# Editing a minibinder against serine acetyltransferase

The target was bacterial serine acetyltransferase.

Target sequence: MRKKATWCYGSDPWPTILKTLATDGTAAMVLYRFTQAARTHRMPVVEMLLNKATNLAGGCVIGRGADFGPGFVLIHSNGVVINGNVRGGSNVLIEHQVTIGADRRQTPVLGSDLFIGAGAKIVGGVTVGDGARIGANAVVVHDVAPNTTVVGIPAKPVQRREDRAAQAAARPSADETNGSQS

Starting binder sequence: LEEILREFEEQAAEAFGSPEAGRAFVRFFVRLVFGDDPDDEAVLKFFSGEQAKKFFPDMVRIMKEELQN

Co-folded model of the target and the binder:
């Protein structure tokens, strides 16, 4: 951080800015937020150029128009592909080589507080509920209930001992009818 | 051109705490959007527009937030 501190006090700004932007995928996230801002201000040419810069800096393909709330992070940007019609909430964390893609004009809708493991594929008109965790290399082609961990191909809920006991004792998997997502 | 950019450089300098940081940020932005050898007319047209006055503060805010991380 020596160069960053120097930049903050105005001694050597260019190398510090470049090094800050190059570390830990910071450049891709800054450029993505610049792209969102350009879209908000209705600057389509600037948006297009910033989106290209984002994808070059990150080694990724974030479609123009993909929209995520605060706390969206590409933990590792390399190999991430996100369709431009994807909408996500806050605190969506995405590992490398994740695909969030369309199927015949249907795109995923992502909630908030998500973790999406490396290599996962989320495809089509699925809803991923708040607090879900998607296992590495999982293939999600069905809705994911809130606070649910899914793994595998096709992705299915991980069944915990506590969940089995609760299901057997009182409320079957029809707990989906209590619809407790908000 | 220099007069218009100076206004934005002053905004950035105030936000980042020095005139050098302000100039660096504006140069960074120009290079990012218009390339390494920008056309002065294109740059002037952009910064003279009302959209730049709304967009530039958001870019300053975003950069400040990222530098704090």

All structures and binding outcomes described here were predicted by computation, not measured in experiments.

## 1. Candidate p.Phe55Trp

The edit p.Phe55Trp was predicted to weaken binding relative to the starting binder, which remained the template, the best design so far. Phe55, in binder helix 4, had nestled against target Ala37, Ala38, His41, Met43 and Val46. With tryptophan, the binder could not be placed reliably, suggesting that the larger ring did not fit.

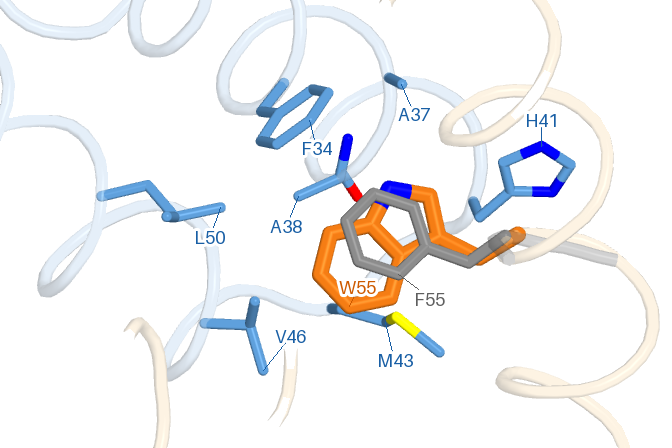
The edit p.Phe55Trp, with the old side chain gray, the new one orange and target residues blue, including Ala37, Ala38, His41, Met43 and Val46. The close-ups each come from a single predicted structure, whose polar contacts are dashed; the text goes by what most predictions agree on, which may be fewer bonds.

## 2. Candidate p.Phe8Tyr with p.Ala24Glu

Together, p.Phe8Tyr and p.Ala24Glu were predicted to be neutral and were not adopted. Binder position 8, in helix 1, made no consistent target contact with either ring. In helix 2, Ala24 had touched target Pro13, whereas Glu24 lay against target Pro15 and Leu18. The binder shifted, bringing its Phe16, Met63 and Leu67 onto target Ile17 without a net computed benefit.

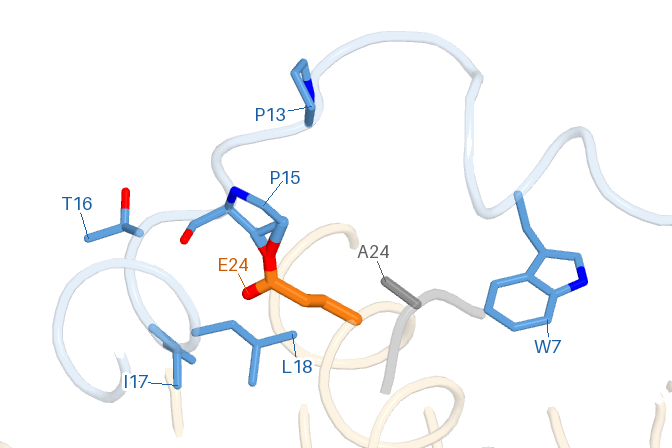
The edit p.Ala24Glu, with target residues including Pro13, Pro15, Ile17 and Leu18.

## 3. Candidate p.Phe47Leu

Computed binding went up with p.Phe47Leu, and this candidate became the template. Neither side chain at this position in binder helix 3 held a lasting target contact. However, the binder settled differently, with its Leu5, Val30 and Pro38 now against target Trp7. The benefit was probably indirect, arising from nonpolar packing around that large aromatic ring.

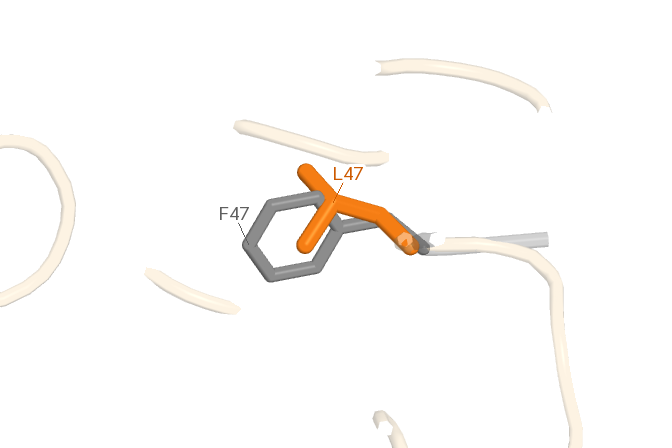
The edit p.Phe47Leu, with the old binder overlaid on the new pose and no target residue near enough to draw.

## 4. Candidate p.Phe8Tyr with p.Ala24Glu

When p.Phe8Tyr and p.Ala24Glu were repeated on the Leu47 template, the candidate was predicted to bind more tightly, and both were carried forward. Binder position 8 again formed no stable target contact. Binder Glu24 exchanged alanine's contact with target Pro13 for packing against target Pro15 and a hydrogen bond to target Thr16. That bond may explain the gain, although neither edit was tested alone. The value of the pair thus depended on its background.

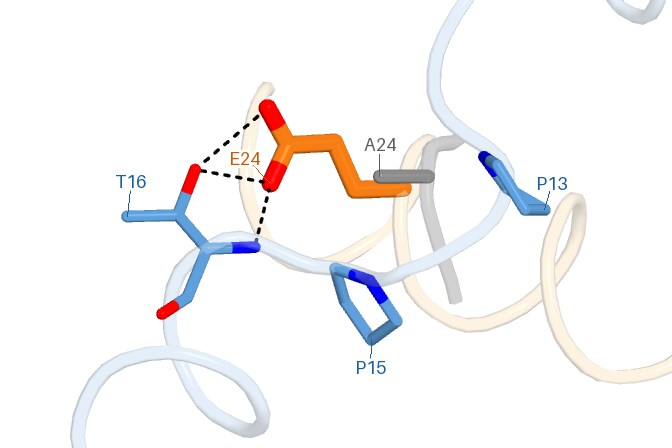
The edit p.Ala24Glu beside target Pro13, Pro15 and Thr16.

## 5. Candidate p.Phe28Leu with p.Leu32Glu

The combination of p.Phe28Leu and p.Leu32Glu was predicted to be strongly deleterious and was discarded. In binder helix 2, Phe28 had engaged target Trp14 and Phe34, but Leu28 only grazed target Leu21. Binder position 32 moved from target Leu50 to target Leu31 as the pose changed, and binder Lys54 lost its backbone hydrogen bond to target His41. Lost aromatic packing, a charge among leucines, or both could have been responsible.

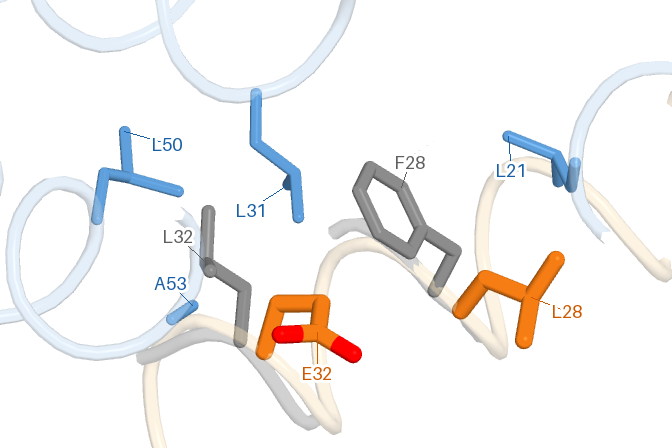
The edits p.Phe28Leu and p.Leu32Glu near target Leu21, Leu31 and Leu50, with the old binder overlaid on the new pose.

## 6. Candidate p.Phe55Tyr

With p.Phe55Tyr, computed binding went down sharply, so the template kept Phe55. The original ring had fitted among target Ala37, Ala38, His41, Met43 and Val46, whereas the candidate had no dependable bound arrangement. Tyrosine adds only a hydroxyl, so this site appeared to tolerate little extra length or polarity.

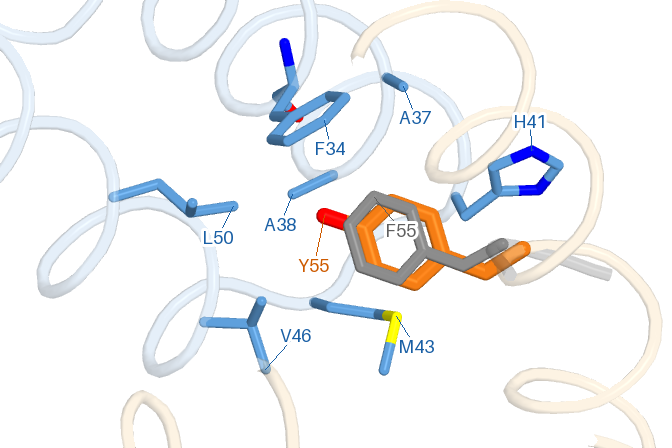
The edit p.Phe55Tyr, overlaid on the template's pose, with target residues including Ala37, Ala38, His41, Met43 and Val46.

## 7. Candidate p.Phe28Arg

The p.Phe28Arg candidate was predicted to bind far more weakly and was set aside. Binder Arg28 still reached target Trp14 but lacked phenylalanine's contact with target Phe34. Binder Phe25 and Met63 also met Trp14, with Met63 leaving target Ile17, while binder Glu24 came near the similarly charged target Asp12. A flexible, charged chain was probably a poor substitute for a ring linking two aromatic residues.

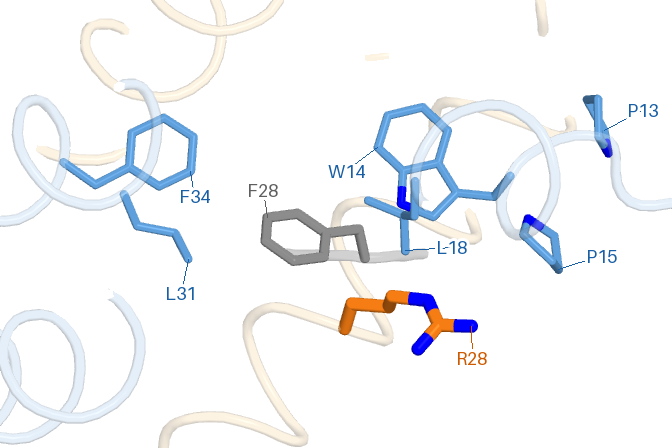
The edit p.Phe28Arg, with target residues including Trp14, Pro15 and Phe34.

## 8. Candidate p.Gln51Leu

A large drop in computed binding followed p.Gln51Leu, leaving the template unchanged. Gln51, in binder helix 4, had rested against target Met43 and hydrogen-bonded to the backbone of target His41 and Arg42. Leucine touched target His41 and Met43, but its side chain could form no hydrogen bonds, the likely reason for the drop. The backbone bond from binder Lys54 to target His41 also disappeared.

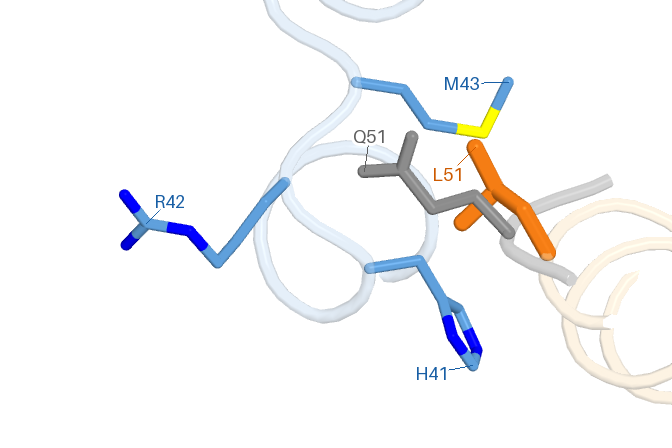
The edit p.Gln51Leu beside target His41, Arg42 and Met43.

## 9. Candidate p.Glu24Phe with p.Pro38Asp

Pairing p.Glu24Phe with p.Pro38Asp was predicted to be deleterious, and neither was kept. Binder Phe24 lay against target Trp14, giving up glutamate's contact with target Pro15 and its hydrogen bond to target Thr16. In a binder loop, Asp38 lost proline's contact with target Cys8. The binder moved, its Glu20 meeting target Trp14 and its Met63 leaving target Ile17. Both edits removed interactions, so neither could be singled out.

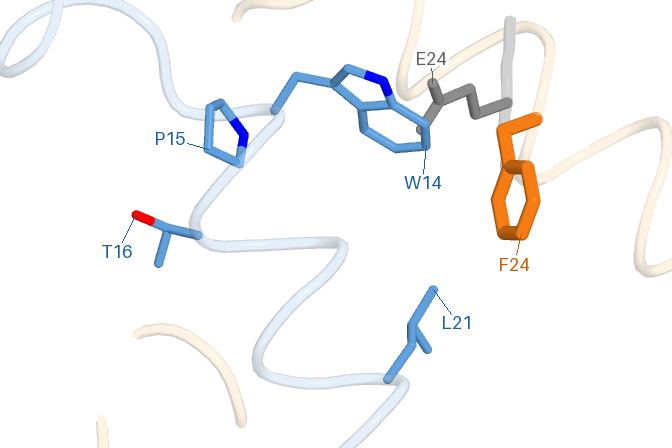
The edit p.Glu24Phe with target Trp14, Pro15, Thr16 and Leu21.

## 10. Candidate p.Asp40Glu

The edit p.Asp40Glu was predicted to be beneficial and entered the template. Asp40, in binder helix 3, had only brushed the target segment from Arg2 to Ala5. Glu40 packed along target Lys3, Lys4 and Ala5, and its backbone hydrogen-bonded to that of Lys3. Since the charge was unchanged, the extra methylene probably allowed a closer fit. The gain came despite losing the backbone bond from binder Lys54 to target His41.

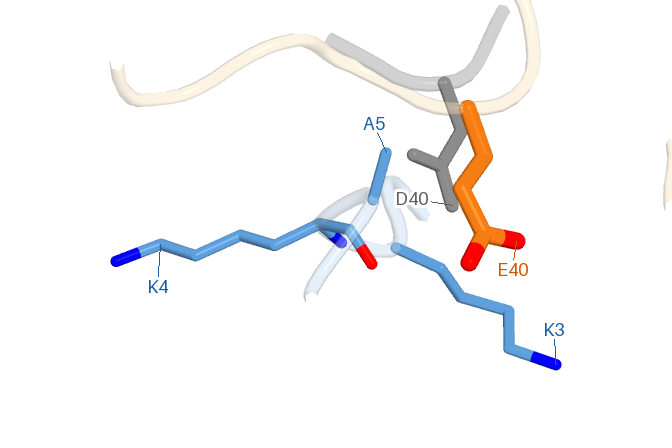
The edit p.Asp40Glu alongside target Lys3, Lys4 and Ala5.

## 11. Candidate p.Phe16Leu

After p.Phe16Leu, the binder was predicted to bind much more weakly, and the edit was dropped. Phe16, in binder helix 1, had leaned on target Ile17, whereas leucine maintained no target contact. Although still hydrophobic, it was probably too short to span the gap.

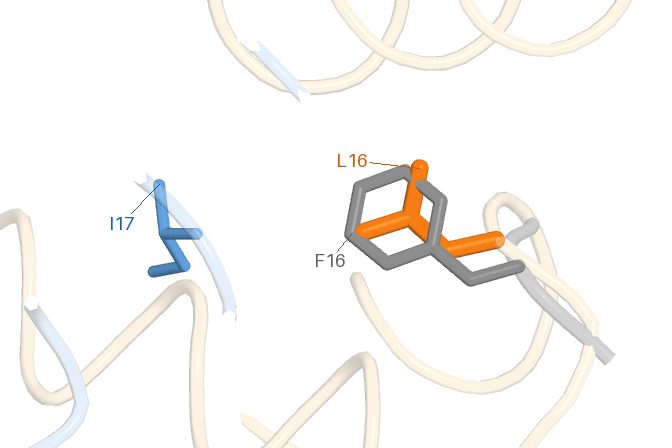
The edit p.Phe16Leu with target Ile17.

## 12. Candidate p.Leu32Arg

Computed binding fell steeply with p.Leu32Arg, so the template retained Leu32. That leucine had sat against target Leu49 and Leu50, while arginine met target Leu31 in an altered pose. Binder Phe28 gained contacts with target Leu21 and Leu31, and binder Val33 with target Leu49. However, binder Leu5 left target Trp7, and binder Glu24 lost its hydrogen bonds to target Thr16. The leucine patch seemed unable to accommodate a charge without disturbing the wider interface.

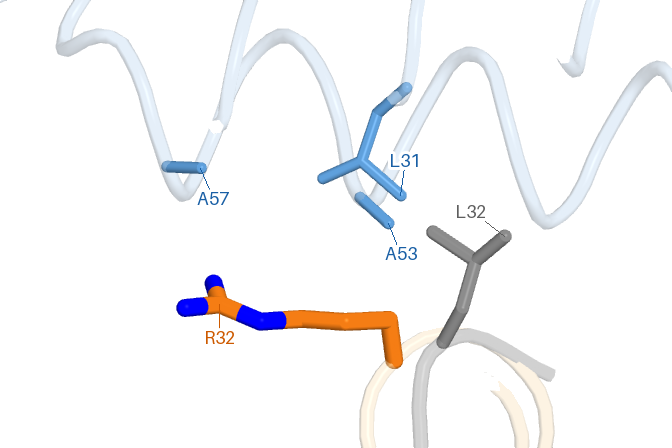
The edit p.Leu32Arg near target Leu31, Ala53 and Ala57, with the old binder overlaid on the new pose.

## 13. Candidate p.Pro38Leu with p.Ala52Ser

The edits p.Pro38Leu and p.Ala52Ser left computed binding about the same and were not retained. Binder Leu38 preserved proline's contact with target Cys8 and added target Trp7. Position 52, in binder helix 4, only skimmed target Met43 before and after. Meanwhile, binder Glu40 lost packing with target Lys3 and Lys4, and binder Met63 with target Leu18, so gains and losses may have cancelled.

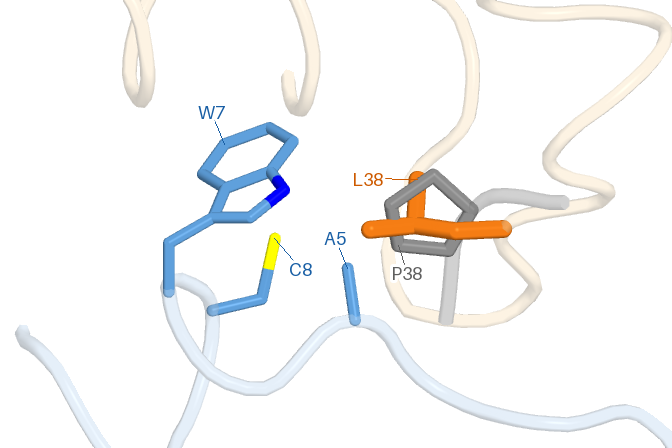
The edit p.Pro38Leu beside target Ala5, Trp7 and Cys8.

## 14. Candidate p.Phe55Asp

The edit p.Phe55Asp was predicted to be severely deleterious and was rejected. Binder Phe55 had contacted target Ala37, Ala38, His41, Met43 and Val46, but aspartate yielded no trustworthy model of the complex. A short carboxylate would be expected to underfill this largely nonpolar site and to be costly to remove from water.

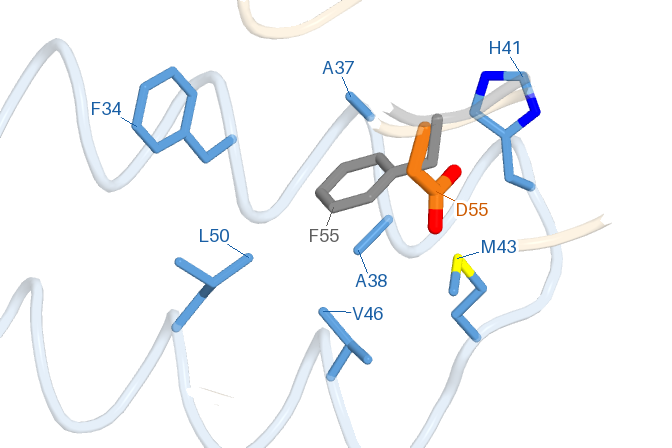
The edit p.Phe55Asp, overlaid on the template's pose, with target residues including Ala37, Ala38, His41, Met43 and Val46.

## 15. Candidate p.Leu5Ala with p.Pro38Tyr

Carrying p.Leu5Ala and p.Pro38Tyr, this candidate was predicted to bind far more weakly, and the template stood. In binder helix 1, Ala5 lacked leucine's contact with target Trp7, while binder Tyr38 lacked proline's contact with target Cys8. Binder Leu32 traded target Leu49 for target Val46, and binder Glu40 stopped packing against target Lys4. The hold on the target's N-terminal segment probably loosened, although the two edits' contributions could not be separated.

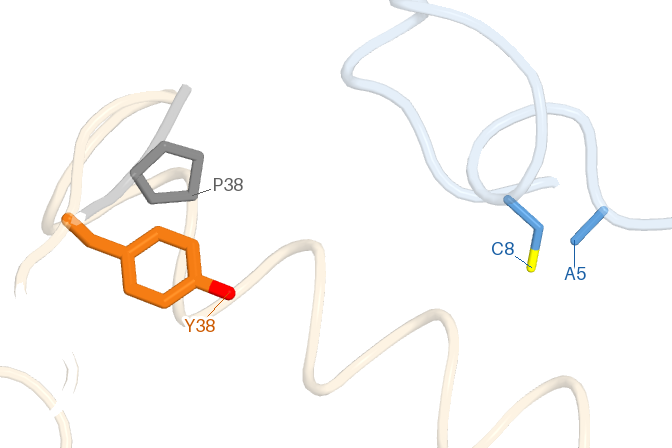
The edit p.Pro38Tyr with target Ala5 and Cys8.

## What the predictions favored

The best design was candidate 10, which carried p.Phe8Tyr, p.Ala24Glu, p.Asp40Glu and p.Phe47Leu and was predicted to bind far more tightly than the starting binder.

Final binder sequence: LEEILREYEEQAAEAFGSPEAGREFVRFFVRLVFGDDPDEEAVLKFLSGEQAKKFFPDMVRIMKEELQN

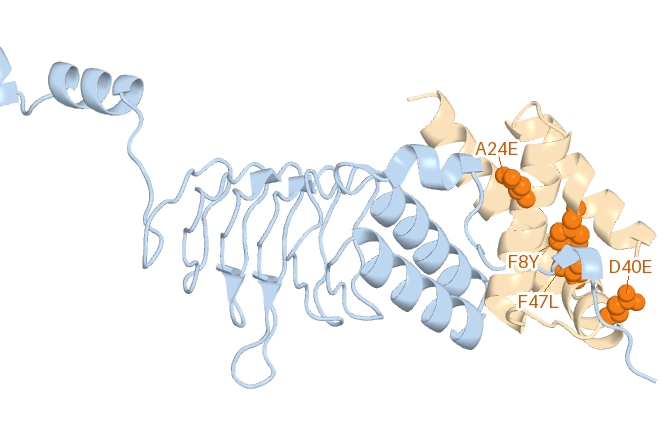
The whole final complex, with the target pale blue, the binder pale orange and side chains that differ from the start as orange spheres.

The predictions favored closely fitted hydrophobic side chains on the binder: phenylalanine at 55 for the site around target Met43, at 28 for target Trp14 and Phe34, and at 16 for target Ile17, with leucine at 32 for target Leu49 and Leu50. Binder Leu5 and proline or leucine at 38 suited target Trp7 and Cys8, judging from paired edits. Binder Leu47 appeared to help from outside the interface.

The favored polar residues on the binder were Gln51, bonding to the backbone of target His41 and Arg42, and Glu40, lying along target Lys3 to Ala5. Binder Glu24, bonding to target Thr16, was favored together with Tyr8 once Leu47 was present.

The predictions argued against charges at binder positions 28 and 32, a shorter side chain at 16, a purely nonpolar one at 51, and anything bulkier or more polar than phenylalanine at 55.